# Mutating a minibinder against a Fusobacterium Fido domain

The target is a Fido domain-containing protein from Fusobacterium, possibly one domain of a longer chain. Its site spans helices and loops, with hydrophobic side chains among charged ones.

Target: MDYQLKNSNSDGEKLKIILEYHIKFERIHPFSDGNGRTGRLIMLALMLENNLTPFVITVENKAKYMDILRNQDIESFVGLVEPLMEEEKKRIIAFKKLSNLQI

Starting 73-residue helical minibinder: SEESEEIIDEALRAVIDELEARGDDDDESVIKLLRPIGKILLRKVNKGIVSPEEAVVYLRLIGQWVLEDDDDQ

Co-folded model of the target and the binder:
């Protein structure tokens, strides 16, 4: 998929599909080892395969994330994740600027 | 680049080695996922889809997720 389409409806559609799968996975396939890291790592892998910037659920957002999973609230999930993806994009841009100054 | 591949491979191997040394049965599923994720990341870097700077950020995210306890309980 082309960079020009990264912020298009195509990227937003991919994100929503991945997040819906994560909600479904967490409900249907509870982890054999008793933790949520497996489901989140699968979500990260899907995001990487689809050229979406991954994110992390921070401590202050954990309760909202758990409510989203409980309520299967895909629209709130998208609303939580998109700002987190933007934070990671900003961190990447800042890191690139630092690397360029060292040249 | 070749340096980016080596950095990614070394970082993921270090995380796997630390998880294996902990001997925590809860880490087994996580360890099994790290190798496929590393291959995905390496492929993206090799194709120029992911920059070296992005790869460093993603390695940090992976490290956070797999080395910190998940307090879902």
């Amino acid at each position: 998929m082309d960079y020009q389409l990264k912020n298009s409806n195509s990227d937003g559609e991919k994100l929503k599909i991945i997040l819906e799968y994560h909600i479904k996975f967490e409900r249907i396939h509870p982890f054999s080892d008793g933790n949520g890291r497996t489901g989140r790592l699968i979500m990260l892998a899907l995001m990487l395969e689809n050229n979406l910037t991954p994110f992390v659920i921070t401590v202050e957002n954990k309760a909202k994330y758990m409510d989203i999973l409980r309520n299967q609230d895909i629209e709130s999930f998208v609303g939580l994740v998109e700002p987190l993806m933007e934070e990671e994009k900003k961190r990447i841009i800042a890191f690139k600027k630092l690397s360029n100054l060292q040249i | 680049s070749e340096e980016s591949e080596e950095i990614i491979d070394e970082a993921l191997r270090a995380v796997i080695d630390e998880l294996e040394a902990r001997g925590d049965d809860d880490d087994e599923s996580v360890i099994k996922l790290l190798r496929p994720i590393g291959k995905i990341l390496l492929r993206k870097v090799n194709k120029g889809i992911v920059s070296p700077e992005e790869a460093v950020v993603y390695l940090r995210l992976i490290g956070q997720w797999v080395l910190e306890d998940d307090d879902d309980q």

All structures and binding outcomes here are computed predictions, not measurements. Each trial mutates the reference, the best design so far, and is compared with it.

## Trial 1

Q: What does L61F do in binder helix 3?

A: Predicted affinity is lower. Leu61 packs against target Pro54, Val56 and Glu88, whereas phenylalanine loses Pro54. The rigid ring may fit this spot less well.

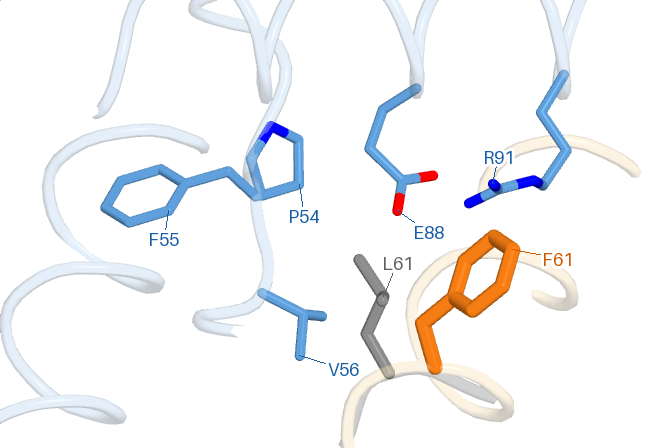
L61F beside target Pro54, Val56 and Glu88, with the old side chain gray, the new one orange and target residues blue. The close-ups each come from a single predicted structure, whose polar contacts are dashed; the text follows the consensus of the predictions, so the two can differ.

## Trial 2

Q: How does the loop mutation I49H fare?

A: Predicted affinity is essentially unchanged, and the reference stays. Both isoleucine and histidine only graze target Asn51, which probably leaves their chemistry little influence.

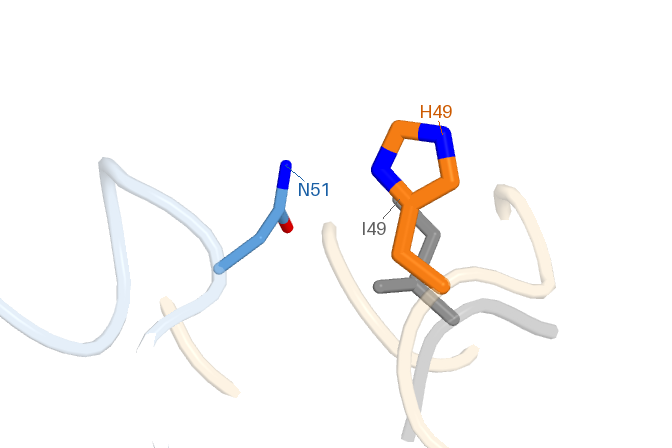
I49H near target Asn51.

## Trial 3

Q: What happens with K44Y/E54D?

A: The pair is predicted to bind far worse. In the reference, Lys44 hydrogen-bonds to target Asn51 and the backbone of Leu48 and Glu49, while Glu54 rests on target Ile92. Tyrosine lacks lysine's flexible, charged tip, and aspartate shortens the reach. The mutant cannot be placed reliably on the target, so its contacts are unknown.

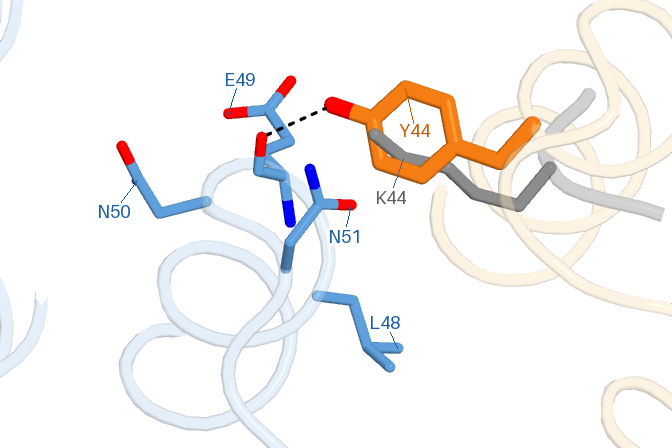
K44Y with target Leu48, Glu49 and Asn51.

## Trial 4

Q: What comes of L61R?

A: Predicted affinity is higher, and this becomes the reference. Arginine gives up leucine's contacts with target Pro54 and Val56 but packs against Glu88 and Arg91, forming a salt bridge with Glu88. That pairing seems to outweigh the nearby positive charge of Arg91.

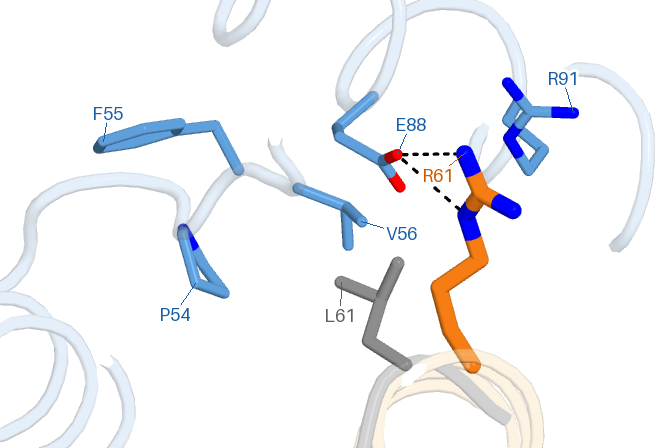
L61R among target Pro54, Val56, Glu88 and Arg91.

## Trial 5

Q: How does K44M/W65Y compare?

A: It scores far below the reference. Methionine still touches target Leu48 but loses Lys44's hydrogen bonds. Tyr65 gains a hydrogen bond to target Arg40, yet its smaller ring lacks tryptophan's packing on Arg37 and Leu41. Either loss could be responsible.

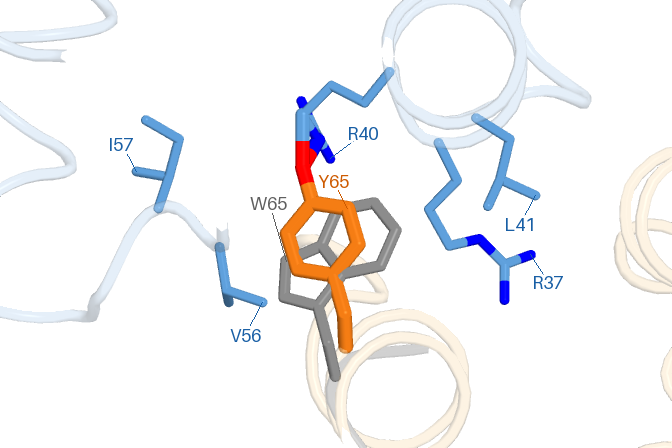
W65Y with target Arg37, Arg40, Leu41 and Val56.

## Trial 6

Q: What is the effect of V30T/V57T?

A: The pair is computed to be strongly unfavorable. Position 30 keeps target Leu41 but loses Arg37, while position 57 loses target Ile92 and only brushes Phe95. The binder also shifts. Each threonine swaps a methyl for a hydroxyl, which may suit these nonpolar contacts poorly.

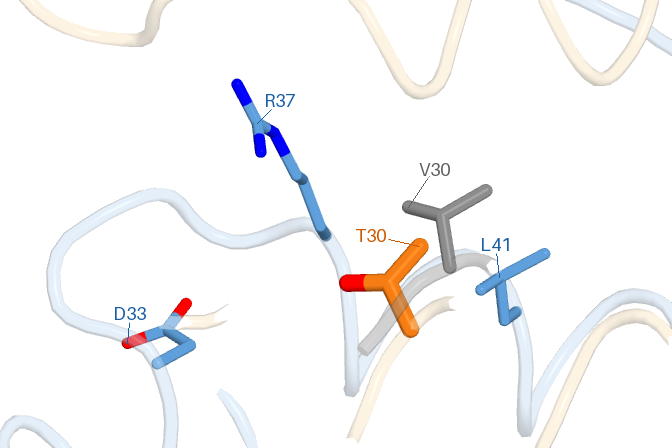
V30T near target Arg37 and Leu41.

## Trial 7

Q: What does Y58H do?

A: The mutant is predicted to bind worse. Tyr58 lies against target Pro54 and Ile92, while the smaller histidine reaches only Pro54 here. Binder Trp65 also trades target Arg37 and Leu41 for Met43 and Phe55, so the cost may not be purely local.

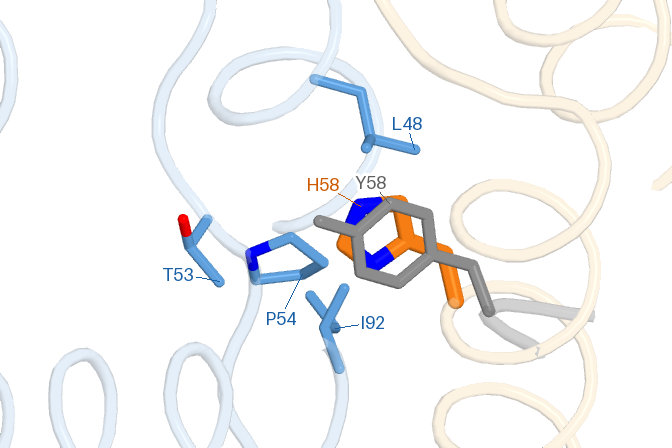
Y58H with target Pro54 and Ile92.

## Trial 8

Q: Where does K44M/I62V land?

A: Predicted affinity is much lower. Val62 packs on target Leu44, which isoleucine only skims, but Met44 again lacks lysine's hydrogen bonds. K44M now features in two large drops, which makes it a suspect without isolating it.

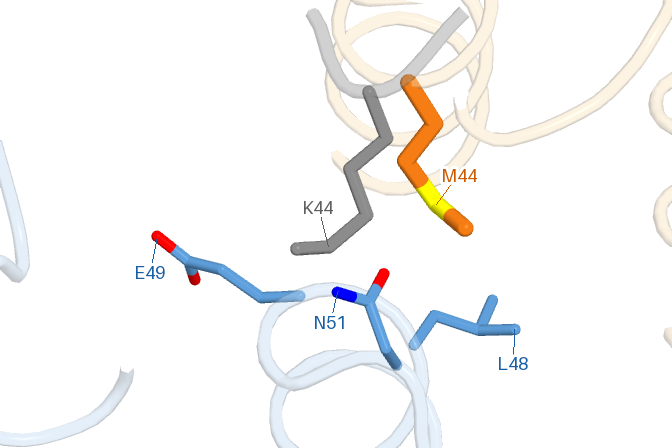
K44M beside target Leu48, Glu49 and Asn51.

## Trial 9

Q: What follows from R22K/V57Y?

A: The design scores below the reference. Lys22 avoids arginine's close approach to the like-charged target Arg37. Tyr57 keeps valine's contacts with target Ile92 and Phe95, adding Arg91 and a hydrogen bond to Glu88. These apparent gains don't explain the result, though binder Leu33 and Trp65 lose some packing partners.

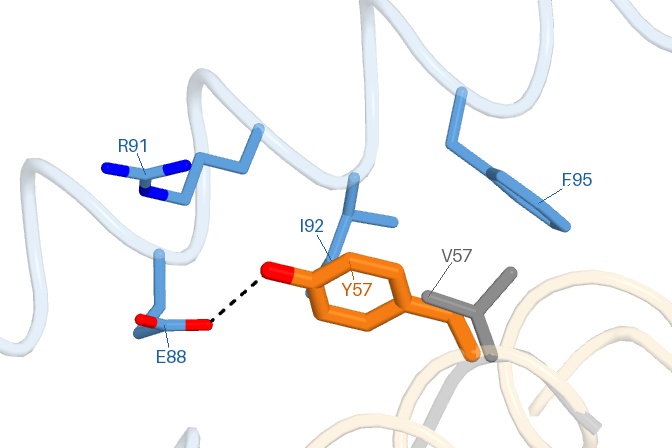
V57Y among target Glu88, Arg91, Ile92 and Phe95.

## Trial 10

Q: How does I62L fare?

A: It is computed to be unfavorable. Leucine packs on target Leu41, where isoleucine makes only glancing contact with Leu41 and Leu44. However, binder Val57 loses target Ile92 and Trp65 loses target Arg37. Moving the side chain's branch may disturb the seating of helix 3.

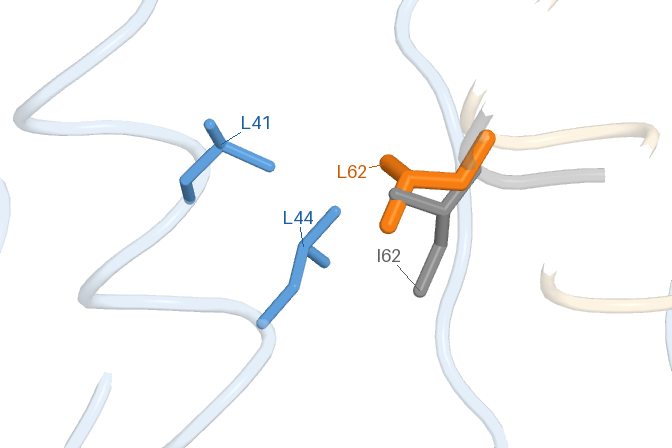
I62L with target Leu41 and Leu44.

## Trial 11

Q: What happens with I37V/Y58F?

A: Predicted affinity is far lower. Ile37 packs on target Leu41 and Ala45, which the shorter valine hardly reaches. Phe58, lacking tyrosine's hydroxyl, keeps target Pro54 and trades Ile92 for Leu48. The binder moves on the site, and neither mutation can be singled out.

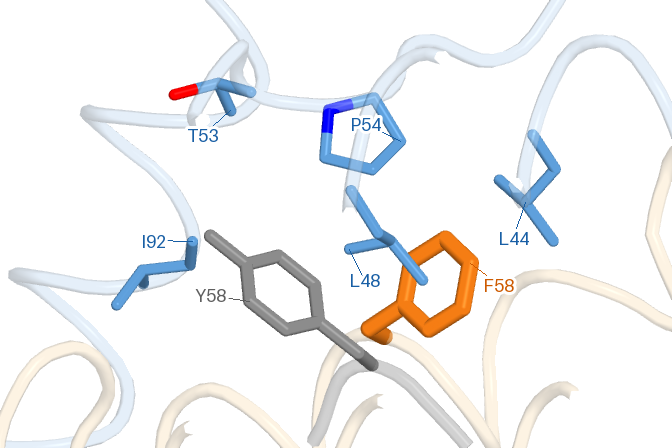
Y58F near target Leu48, Pro54 and Ile92.

## Trial 12

Q: What does D26Y do in binder helix 2?

A: The mutant is predicted to bind much worse. Asp26 lightly touches target Asp33 and Arg37, and tyrosine only grazes Arg37. Such faint contacts explain little, but the whole binder shifts. A small, acidic residue may suit the start of this helix better than a bulky ring.

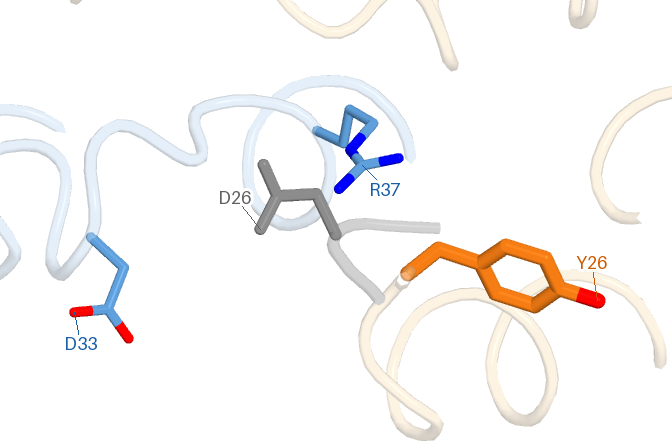
D26Y beside target Asp33 and Arg37.

## Trial 13

Q: How does D25P/Y58H compare?

A: It scores above the reference and replaces it. Neither aspartate nor proline at 25 touches the target consistently. His58 now keeps both of tyrosine's partners, target Pro54 and Ile92, and binder Trp65 gains a hydrogen bond to the backbone of target Ile57. Since Y58H alone is unfavorable in the predictions, the gain points to Pro25, by itself or with His58. Proline may stiffen the start of helix 2.

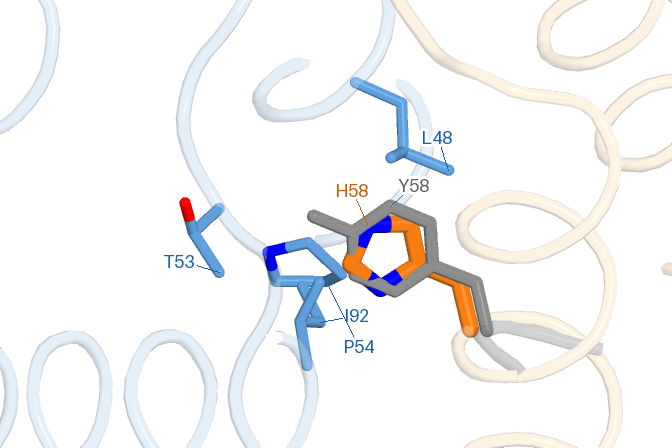
Y58H with target Pro54 and Ile92.

## Trial 14

Q: What comes of R61A?

A: Predicted affinity falls far lower. Arg61 packs on target Val56, Glu88 and Arg91 and forms the Glu88 salt bridge, whereas alanine scarcely reaches Val56 and Glu88. Together with the leucine and phenylalanine results, this suggests that length and positive charge are valuable here.

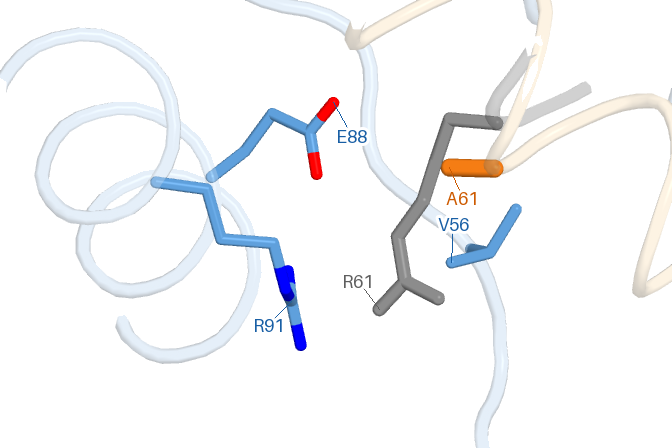
R61A with target Val56, Glu88 and Arg91.

## Trial 15

Q: What is the effect of K44E/H58Q?

A: The pair is predicted to bind worse. Gln58 preserves histidine's packing on target Pro54 and Ile92. Glu44 loses lysine's hydrogen bonds to target Asn51 and the Glu49 backbone, and binder Arg43 loses its salt bridge to that glutamate. The charge reversal is the likelier cause, though it is not tested alone.

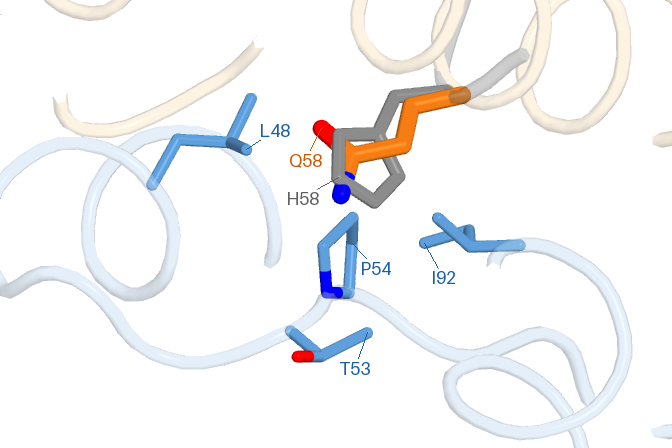
H58Q near target Pro54 and Ile92.

## Trial 16

Q: Where does D27L/R43E land?

A: It is computed to be highly unfavorable. Asp27 forms a salt bridge with target Arg37, and Arg43 with target Glu49. Neither replacement holds a lasting contact, as leucine is uncharged and glutamate would repel Glu49. Their separate costs are unknown.

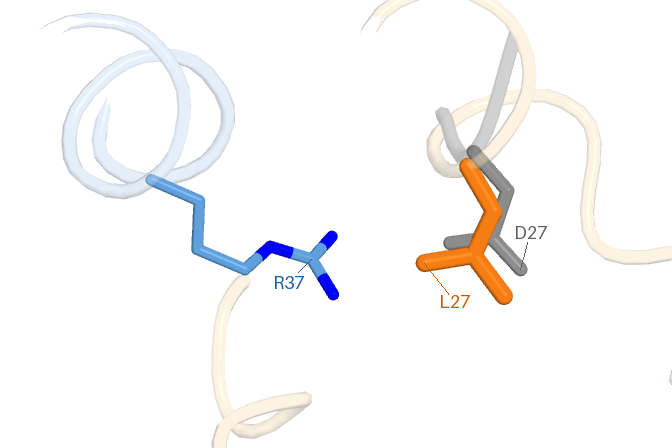
D27L near target Arg37.

## The best design and what the target wants

The best design comes from trial 13, carries D25P/Y58H/L61R, and is predicted to bind far better than the start.

Final sequence: SEESEEIIDEALRAVIDELEARGDPDDESVIKLLRPIGKILLRKVNKGIVSPEEAVVHLRRIGQWVLEDDDDQ

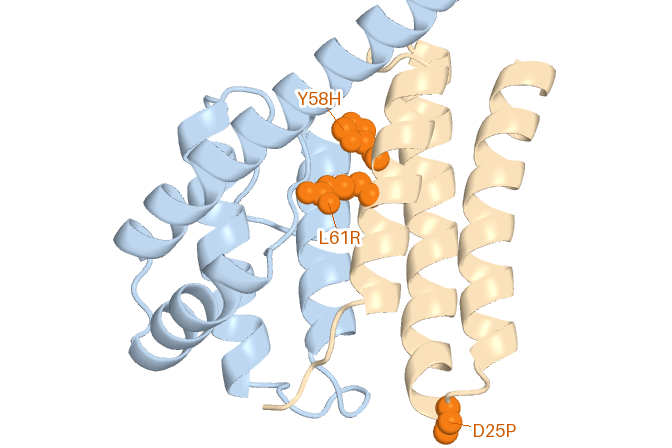
The final complex, with the target pale blue, the binder pale orange and side chains that differ from the start as orange spheres.

The predictions favor a hydrophobic center. Binder Val30, Leu33, Ile37 and Ile40 line the target helix bearing Leu41, Ala45 and Leu48. On helix 3, Val57 meets target Phe95, Ile62 meets target Leu44, and the large Trp65 ring spans target Arg40, Leu44, Val56 and Ile57. His58 covers target Pro54 and Ile92, but is favored only alongside Pro25.

Around that center, the predictions favor complementary polar groups. The clearest is binder Arg61 facing target Glu88. They also support keeping Asp27 opposite target Arg37, Arg43 opposite target Glu49, and Lys44 as a hydrogen-bond donor to target Asn51 and the nearby backbone.

They argue against alanine or phenylalanine at binder position 61, tyrosine at 26 and leucine at 62. With less certainty, since those mutations come in pairs, they also discourage replacing Lys44, breaking the salt bridges, and making the hydrophobic side chains at 30, 37, 57 and 65 smaller or more polar.